# Mutating a nanobody against an Oceanospirillum HPr domain-containing protein

The target is an HPr domain-containing protein from Oceanospirillum.

Target sequence: MLDFTVMVTNSKGFHLRPASQLLQLVSKLEATVTLRHPASGRKADCRNMMALMLMSSPKDTEFVIEVMAECEAHELAAKAQIIKLFDNGFNEHS

Starting nanobody sequence, numbered sequentially like the target: EVQLVESGGGLVQPGRSLTLSCAASGFTVSSNVMGWYRQAPGKQRELVAAIEDGETGYADSVKGRFTISRDNAKNSIYLQMNSLRPEDTALYYCARLRKAGGRGGADVWGQGTQVTVSS

Nothing here has been measured: every structure and every effect on binding is a computational prediction.

## E55→D + G104→Y

In the prediction, E55→D + G104→Y appears to impair binding to the target. In the starting design, E55 in the binder's CDR2 loop rests against target L16 and R17, while G104 in CDR3 makes a backbone hydrogen bond with target L54. The variant shortens one side chain and adds a large ring at the other position. It cannot be placed reliably on the target, and neither mutation can be singled out. The starting design remains the current lead.

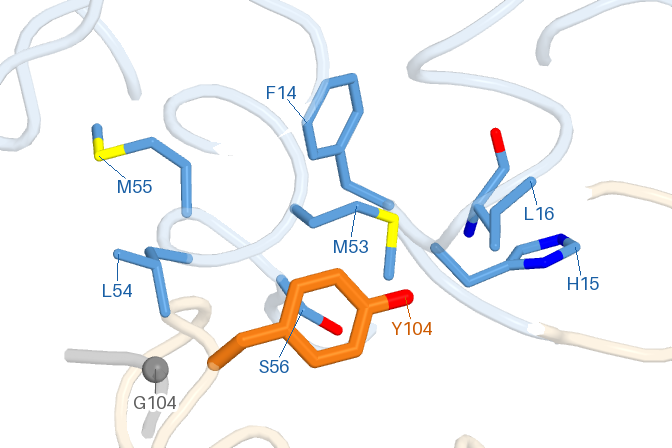
G104→Y, laid onto the earlier design's pose near target H15, L16 and M53 to S56, with the old side chain in gray, the new one in orange and target residues in blue. Only one of the repeated predictions is pictured each time, with dashes for its possible hydrogen bonds; only those that persist from model to model count as bonds in the text.

## E52→Q

Following E52→Q, the complex is predicted to be less stable. Binder E52, in CDR2, lies against target L16 and hydrogen bonds to its backbone. Glutamine is nearly the same size but uncharged, which suggests that the carboxylate matters, perhaps as the stronger hydrogen bond acceptor. The variant's own placement is uncertain, and E52 stays.

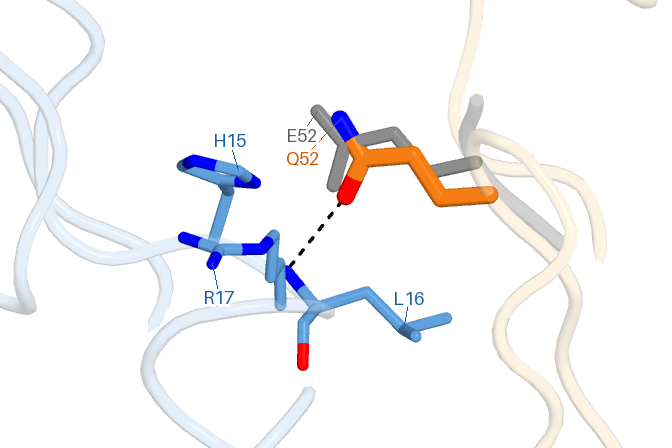
E52→Q beside target H15, L16 and R17.

## V33→T

Here V33→T raises predicted binding. This CDR1 residue only grazes target M53, both before and after a hydroxyl replaces one of its methyl groups. The new contact lies elsewhere, between binder R103 and target R42, so the benefit may be indirect. The variant becomes the current lead.

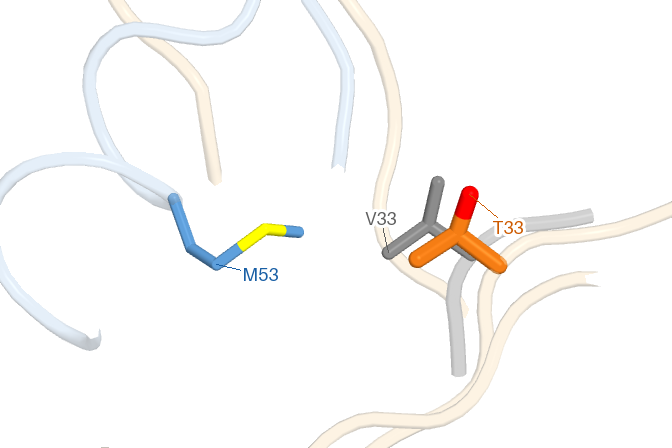
V33→T beside target M53.

## E52→L + A100→Y

Built from the current lead, the E52→L + A100→Y variant is predicted to be much the weaker binder. In the lead, E52 touches target H15 and L16, hydrogen bonding to the former and to the backbone of the latter. A leucine side chain can make neither bond. Binder A100 only brushes target S56, and tyrosine adds considerable bulk there. Either change could be responsible, and the variant has no dependable placement to inspect.

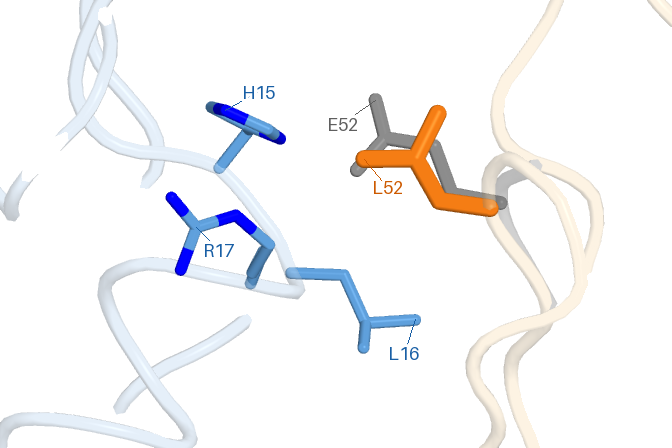
E52→L, laid onto the earlier design's pose, with target H15, L16 and R17.

## D53→Q + A59→Y

The prediction places D53→Q + A59→Y far below the current lead. Binder D53 forms a salt bridge with target K12, which neutral glutamine cannot preserve. Binder A59, also in CDR2, makes marginal contact with target M50, where a tyrosine might not fit. Both explanations are plausible, but how this variant sits on the target is unresolved.

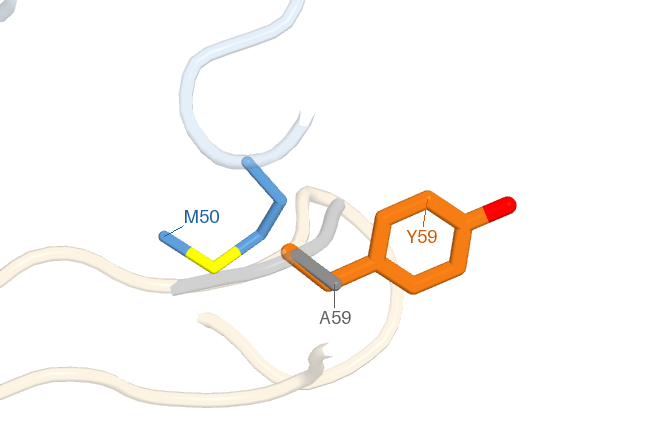
A59→Y beside target M50.

## E52→K + G101→K

E52→K + G101→K appears to impair predicted binding severely. Lysine reverses the charge of the binder residue that bonds to target H15 and L16. In CDR3, G101 uses its backbone to hydrogen bond with target H37, and a side chain could restrict that geometry. No reliable arrangement emerges. All three replacements of E52 have lost ground, consistent with a preference for an acid, although only glutamine was tested alone.

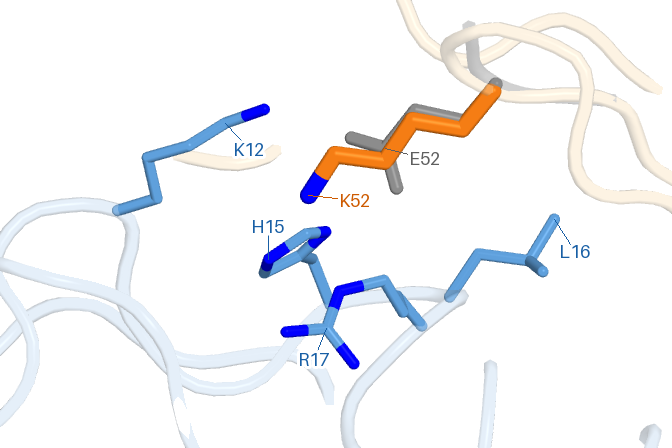
E52→K, laid onto the earlier design's pose, with target K12, H15, L16 and R17.

## G101→H + G104→Y

Following G101→H + G104→Y, the modelled complex is less stable. Binder H101 loses the bond to target H37 and finds no lasting partner. Y104 gives up glycine's bond with target L54, but settles against target H15, M53 and S56, hydrogen bonding to the L16 backbone and, through its own backbone, to S56.

Its neighbors rearrange too. Binder L47 and A50 reach target M53, and binder G102 switches a backbone bond from target S57 to S56. Meanwhile, binder E52 stops pressing against target H15, and binder K99 leaves target S56. The gains apparently fail to cover the losses.

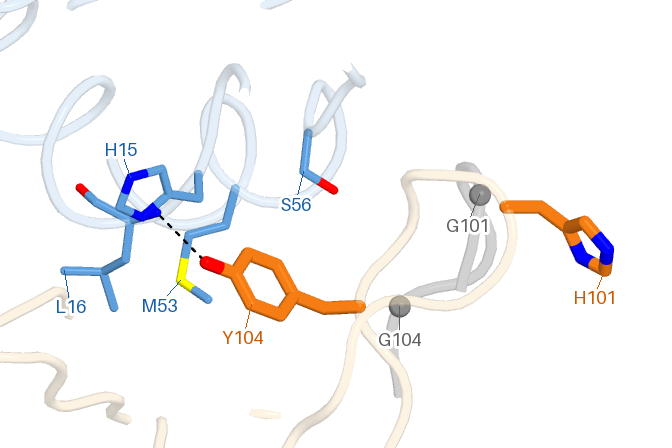
G104→Y and G101→H with target H15, L16, M53 and S56, the old binder laid onto the new pose.

## G104→Y

Here G104→Y alone lowers predicted binding. The tyrosine makes the same contacts as in the previous variant, and binder G102 again switches partners. Binder K99 still loses target S56, and G101 loses its bond to target H37 even though it remains glycine. Accommodating the ring seems to cost the surrounding loop more than it returns, so the V33→T design remains the lead.

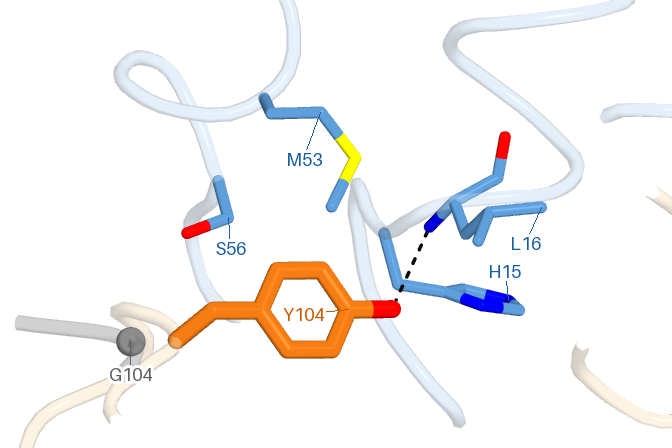
G104→Y with target H15, L16, M53 and S56, the old binder laid onto the new pose.

## K99→R + G104→Y

The K99→R + G104→Y variant, built from the current lead, is the stronger binder in the prediction. Y104 takes up the same site as before. Binder R99 keeps lysine's hydrogen bond to the target K12 backbone and its contact with H15, but no longer leans on target S56 and S57. Binder L47 and A50 gain contact with target M53, while E52 loses its bond to the target L16 backbone.

Only R99 distinguishes this variant from the previous one, so arginine makes the difference when Y104 is present. Its flat guanidinium group may suit the rearranged loop, though its value without the tyrosine is untested. Both mutations are carried forward.

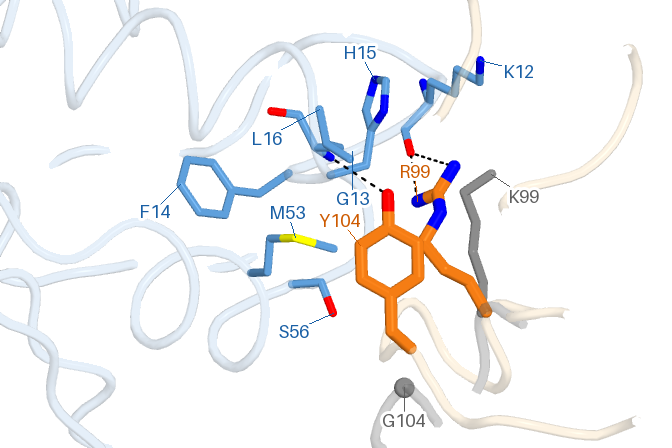
K99→R and G104→Y with target K12 to L16, M53 and S56, the old binder laid onto the new pose.

## R99→H + Y104→H

The computed result puts R99→H + Y104→H far below the current lead. Binder H99 still touches target H15 and bonds to S56, but loses the K12 backbone. H104 abandons the tyrosine's site and merely skims target R42. The binder shifts, and its L47 and A50 leave target M53. The shorter histidines probably cannot span the same distances.

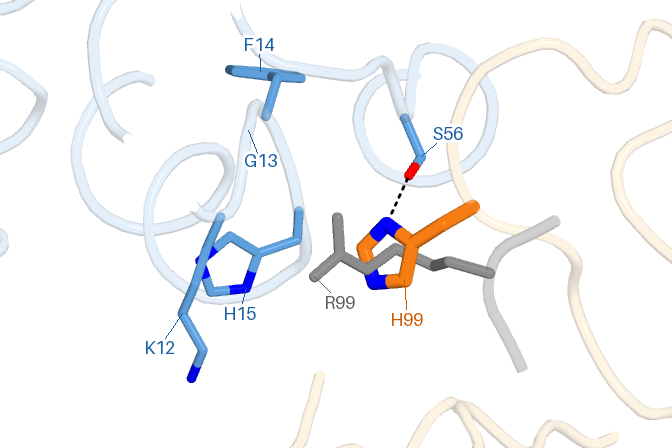
R99→H with target K12 to H15 and S56.

## E55→D + R99→V

E55→D + R99→V appears to weaken modelled binding greatly. In the lead, E55 lies along target L16 and R17 and hydrogen bonds to S20, and aspartate has less reach. Valine at binder position 99 has no side-chain donor for the target K12 backbone. With two changes and no trustworthy placement, the cause stays open.

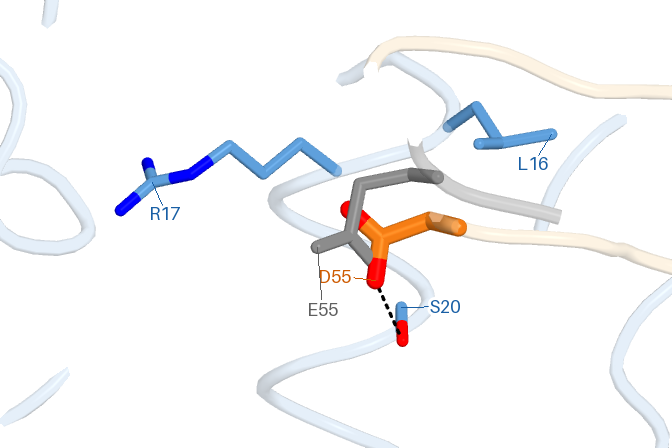
E55→D beside target L16, R17 and S20.

## R99→I

Following R99→I, the complex is expected to be far less stable. Isoleucine touches target S56 but loses both H15 and the bond to the K12 backbone. Binder G102 also loses its backbone bond with target S57, and R103 parts from target R42. This single mutation suggests that a long hydrogen bond donor at position 99 both grips the target and helps position CDR3.

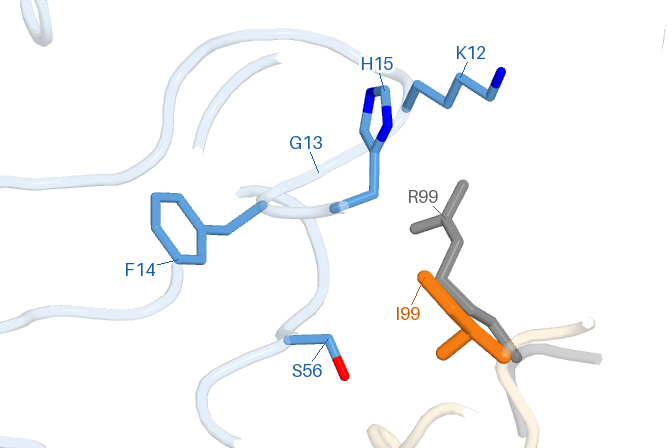
R99→I with target K12 to H15 and S56.

## Y104→D

Here Y104→D sharply lowers predicted binding. Aspartate makes no persistent contact with the target, and binder L47 and A50 again lose target M53. Binder E52 recovers its earlier contacts with target H15 and L16, but that does not compensate. A small, charged side chain seems a poor substitute for a ring lying against histidine and methionine.

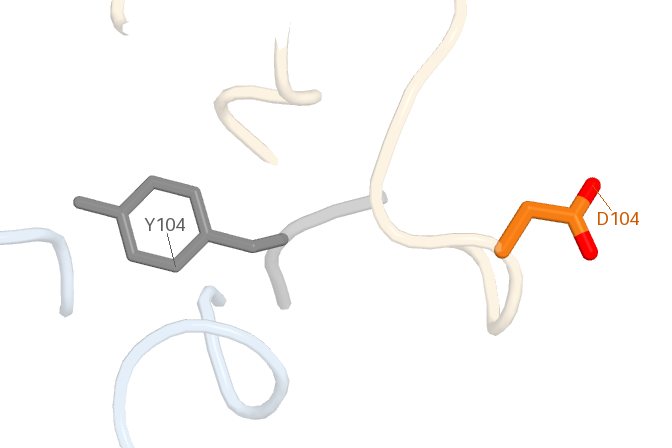
Y104→D, the old binder laid onto the new pose, with no target residue close enough to draw.

## N32→Y + E55→D

Made from the current lead, the N32→Y + E55→D variant is predicted to be the stronger binder. Position 32, in CDR1, has no lasting target contact with either side chain. D55 keeps target R17 but gives up L16 and the bond to S20. The contacts do not explain the gain, and neither mutation can be credited alone. Both enter the lead, showing that D55, present in two earlier losing variants, is acceptable in this setting.

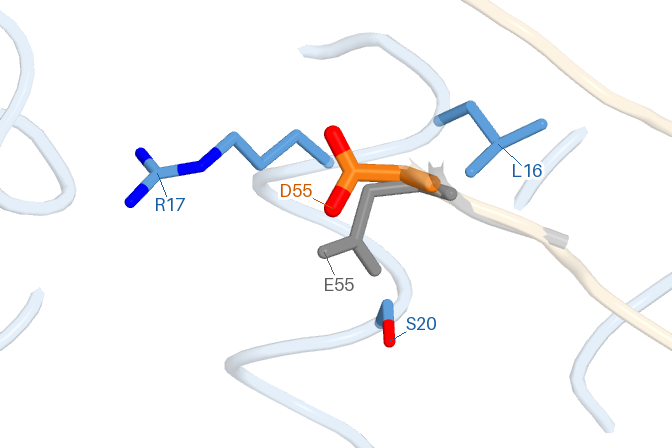
E55→D with target L16, R17 and S20.

## R99→L + Y104→L

The prediction ranks R99→L + Y104→L far below the current lead. Binder L99 rests on target S56, S57 and P58, while L104 retains target M53 and S56. However, the hydrogen bonds from these positions to the target K12 and L16 backbones disappear, as do those from binder G102 to target S56 and S57. Nonpolar contact alone seems insufficient where the target offers backbone groups for bonding.

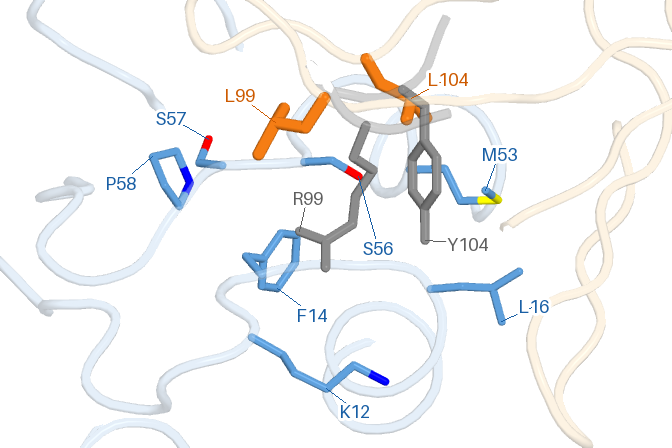
R99→L and Y104→L with target K12, F14, L16, M53 and S56 to P58.

## G105→V

G105→V appears to have essentially no effect on predicted binding. Neither glycine nor valine at this CDR3 position keeps in contact with the target, and the loop seems to tolerate the added bulk. The current lead is unchanged.

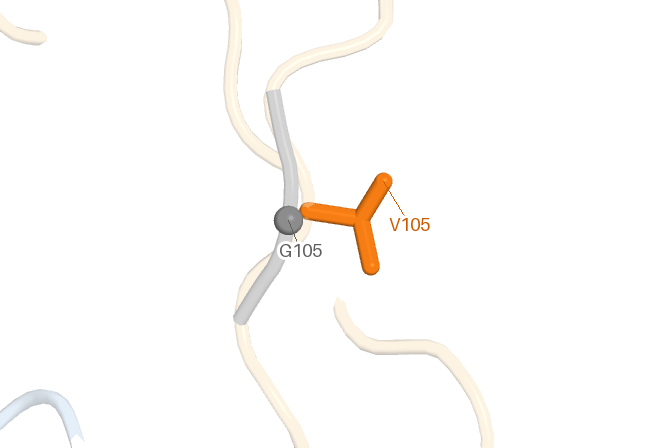
G105→V, with no target residue close enough to draw.

## L97→I + G102→F

Following L97→I + G102→F, the computed complex is much less stable. Binder I97 gains contact with target M53. F102 lies against target S57 and P58 and keeps its backbone bond to S56, but loses the one with S57. Binder Y104 also loses its bond to target S56. Despite new interactions, including a salt bridge from binder D55 to target R17, the variant is dropped. The loop may need glycine's flexibility at 102, though neither mutation is isolated.

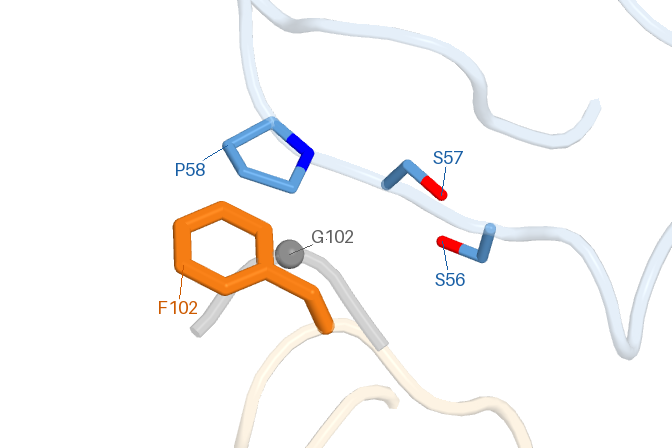
G102→F beside target S56, S57 and P58.

## A50→I + Y104→W

Here A50→I + Y104→W greatly lowers expected binding. Binder I50 touches target M53 as alanine did, while W104 keeps only M53 among the tyrosine's partners. Binder E52 loses its bond to target H15, and D53 its salt bridge with target K12. Tryptophan lacks tyrosine's hydroxyl, and two enlarged side chains may also crowd the same methionine.

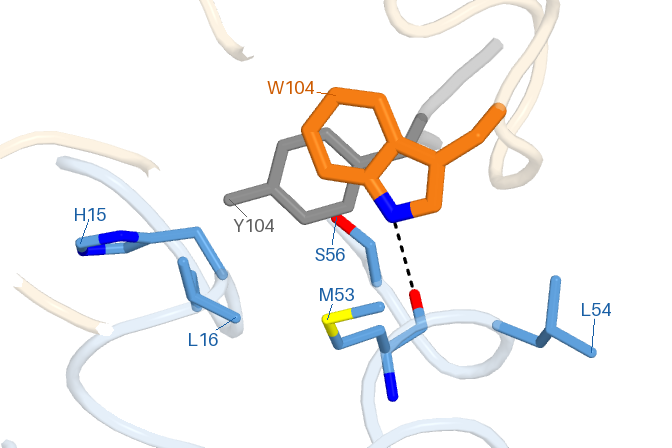
Y104→W with target H15, L16, M53, L54 and S56.

## L97→F + G105→V

The L97→F + G105→V variant, built from the current lead, is modelled as the stronger binder. F97 reaches target M53, which leucine did not steadily touch, while V105 stays out of contact. Binder R99 loses its contact with target H15, and G102 its bond to target S56. Since G105→V alone was neutral, the gain probably comes from the aromatic ring meeting methionine, a commonly favorable pairing, although a joint effect is possible. Both mutations are kept.

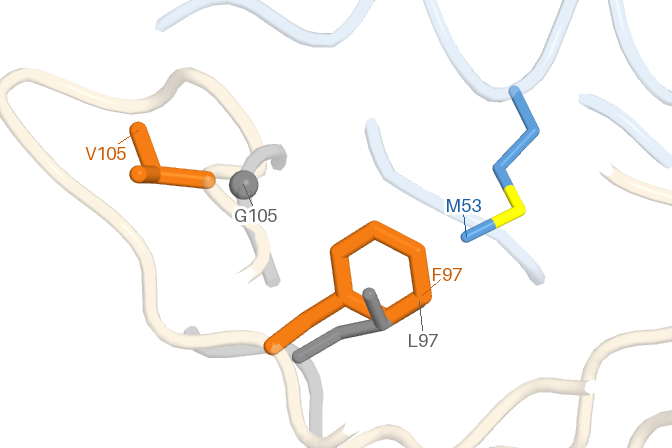
L97→F and G105→V with target M53.

## What this target wants from a binder

The best design overall carries N32→Y + V33→T + E55→D + L97→F + K99→R + G104→Y + G105→V and is predicted to bind far better than the start, with a confidently modelled interface.

Final sequence: EVQLVESGGGLVQPGRSLTLSCAASGFTVSSYTMGWYRQAPGKQRELVAAIEDGDTGYADSVKGRFTISRDNAKNSIYLQMNSLRPEDTALYYCARFRRAGGRYVADVWGQGTQVTVSS

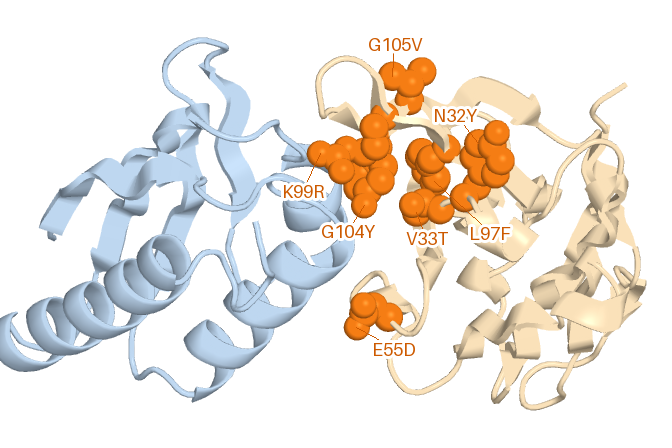
The whole final complex, with the target in pale blue, the binder in pale orange and the side chains that differ from the start as orange spheres.

In CDR3, the predictions favor arginine at 99 together with tyrosine at 104. R99 hydrogen bonds to the target backbone at K12 and S57. Y104 lays its ring against target H15, M53 and S56 and bonds to the L16 backbone, yet it is a liability when position 99 is lysine. Between them, binder G102 pairs with the target S57 backbone, and R103 rests against target R42 despite their like charges.

Around target M53, the predictions favor nonpolar side chains: binder A50, F97 and the framework residue L47, which also touches target M50. In CDR2 they favor acids, with E52 bonding to target H15, D53 pairing with target K12, and D55 lying against target R17. Binder Y32, T33 and V105 have no clear direct role.

The predictions argue against removing the charge at binder position 52, putting shorter or nonpolar residues at 99, and replacing Y104 once R99 is present. On the weaker evidence of paired mutations, they also discourage neutralizing binder D53 or adding bulk at 50, 59 and 100 to 102. Above all, they favor added packing that preserves the hydrogen bonds from R99 and Y104 to the target's backbone.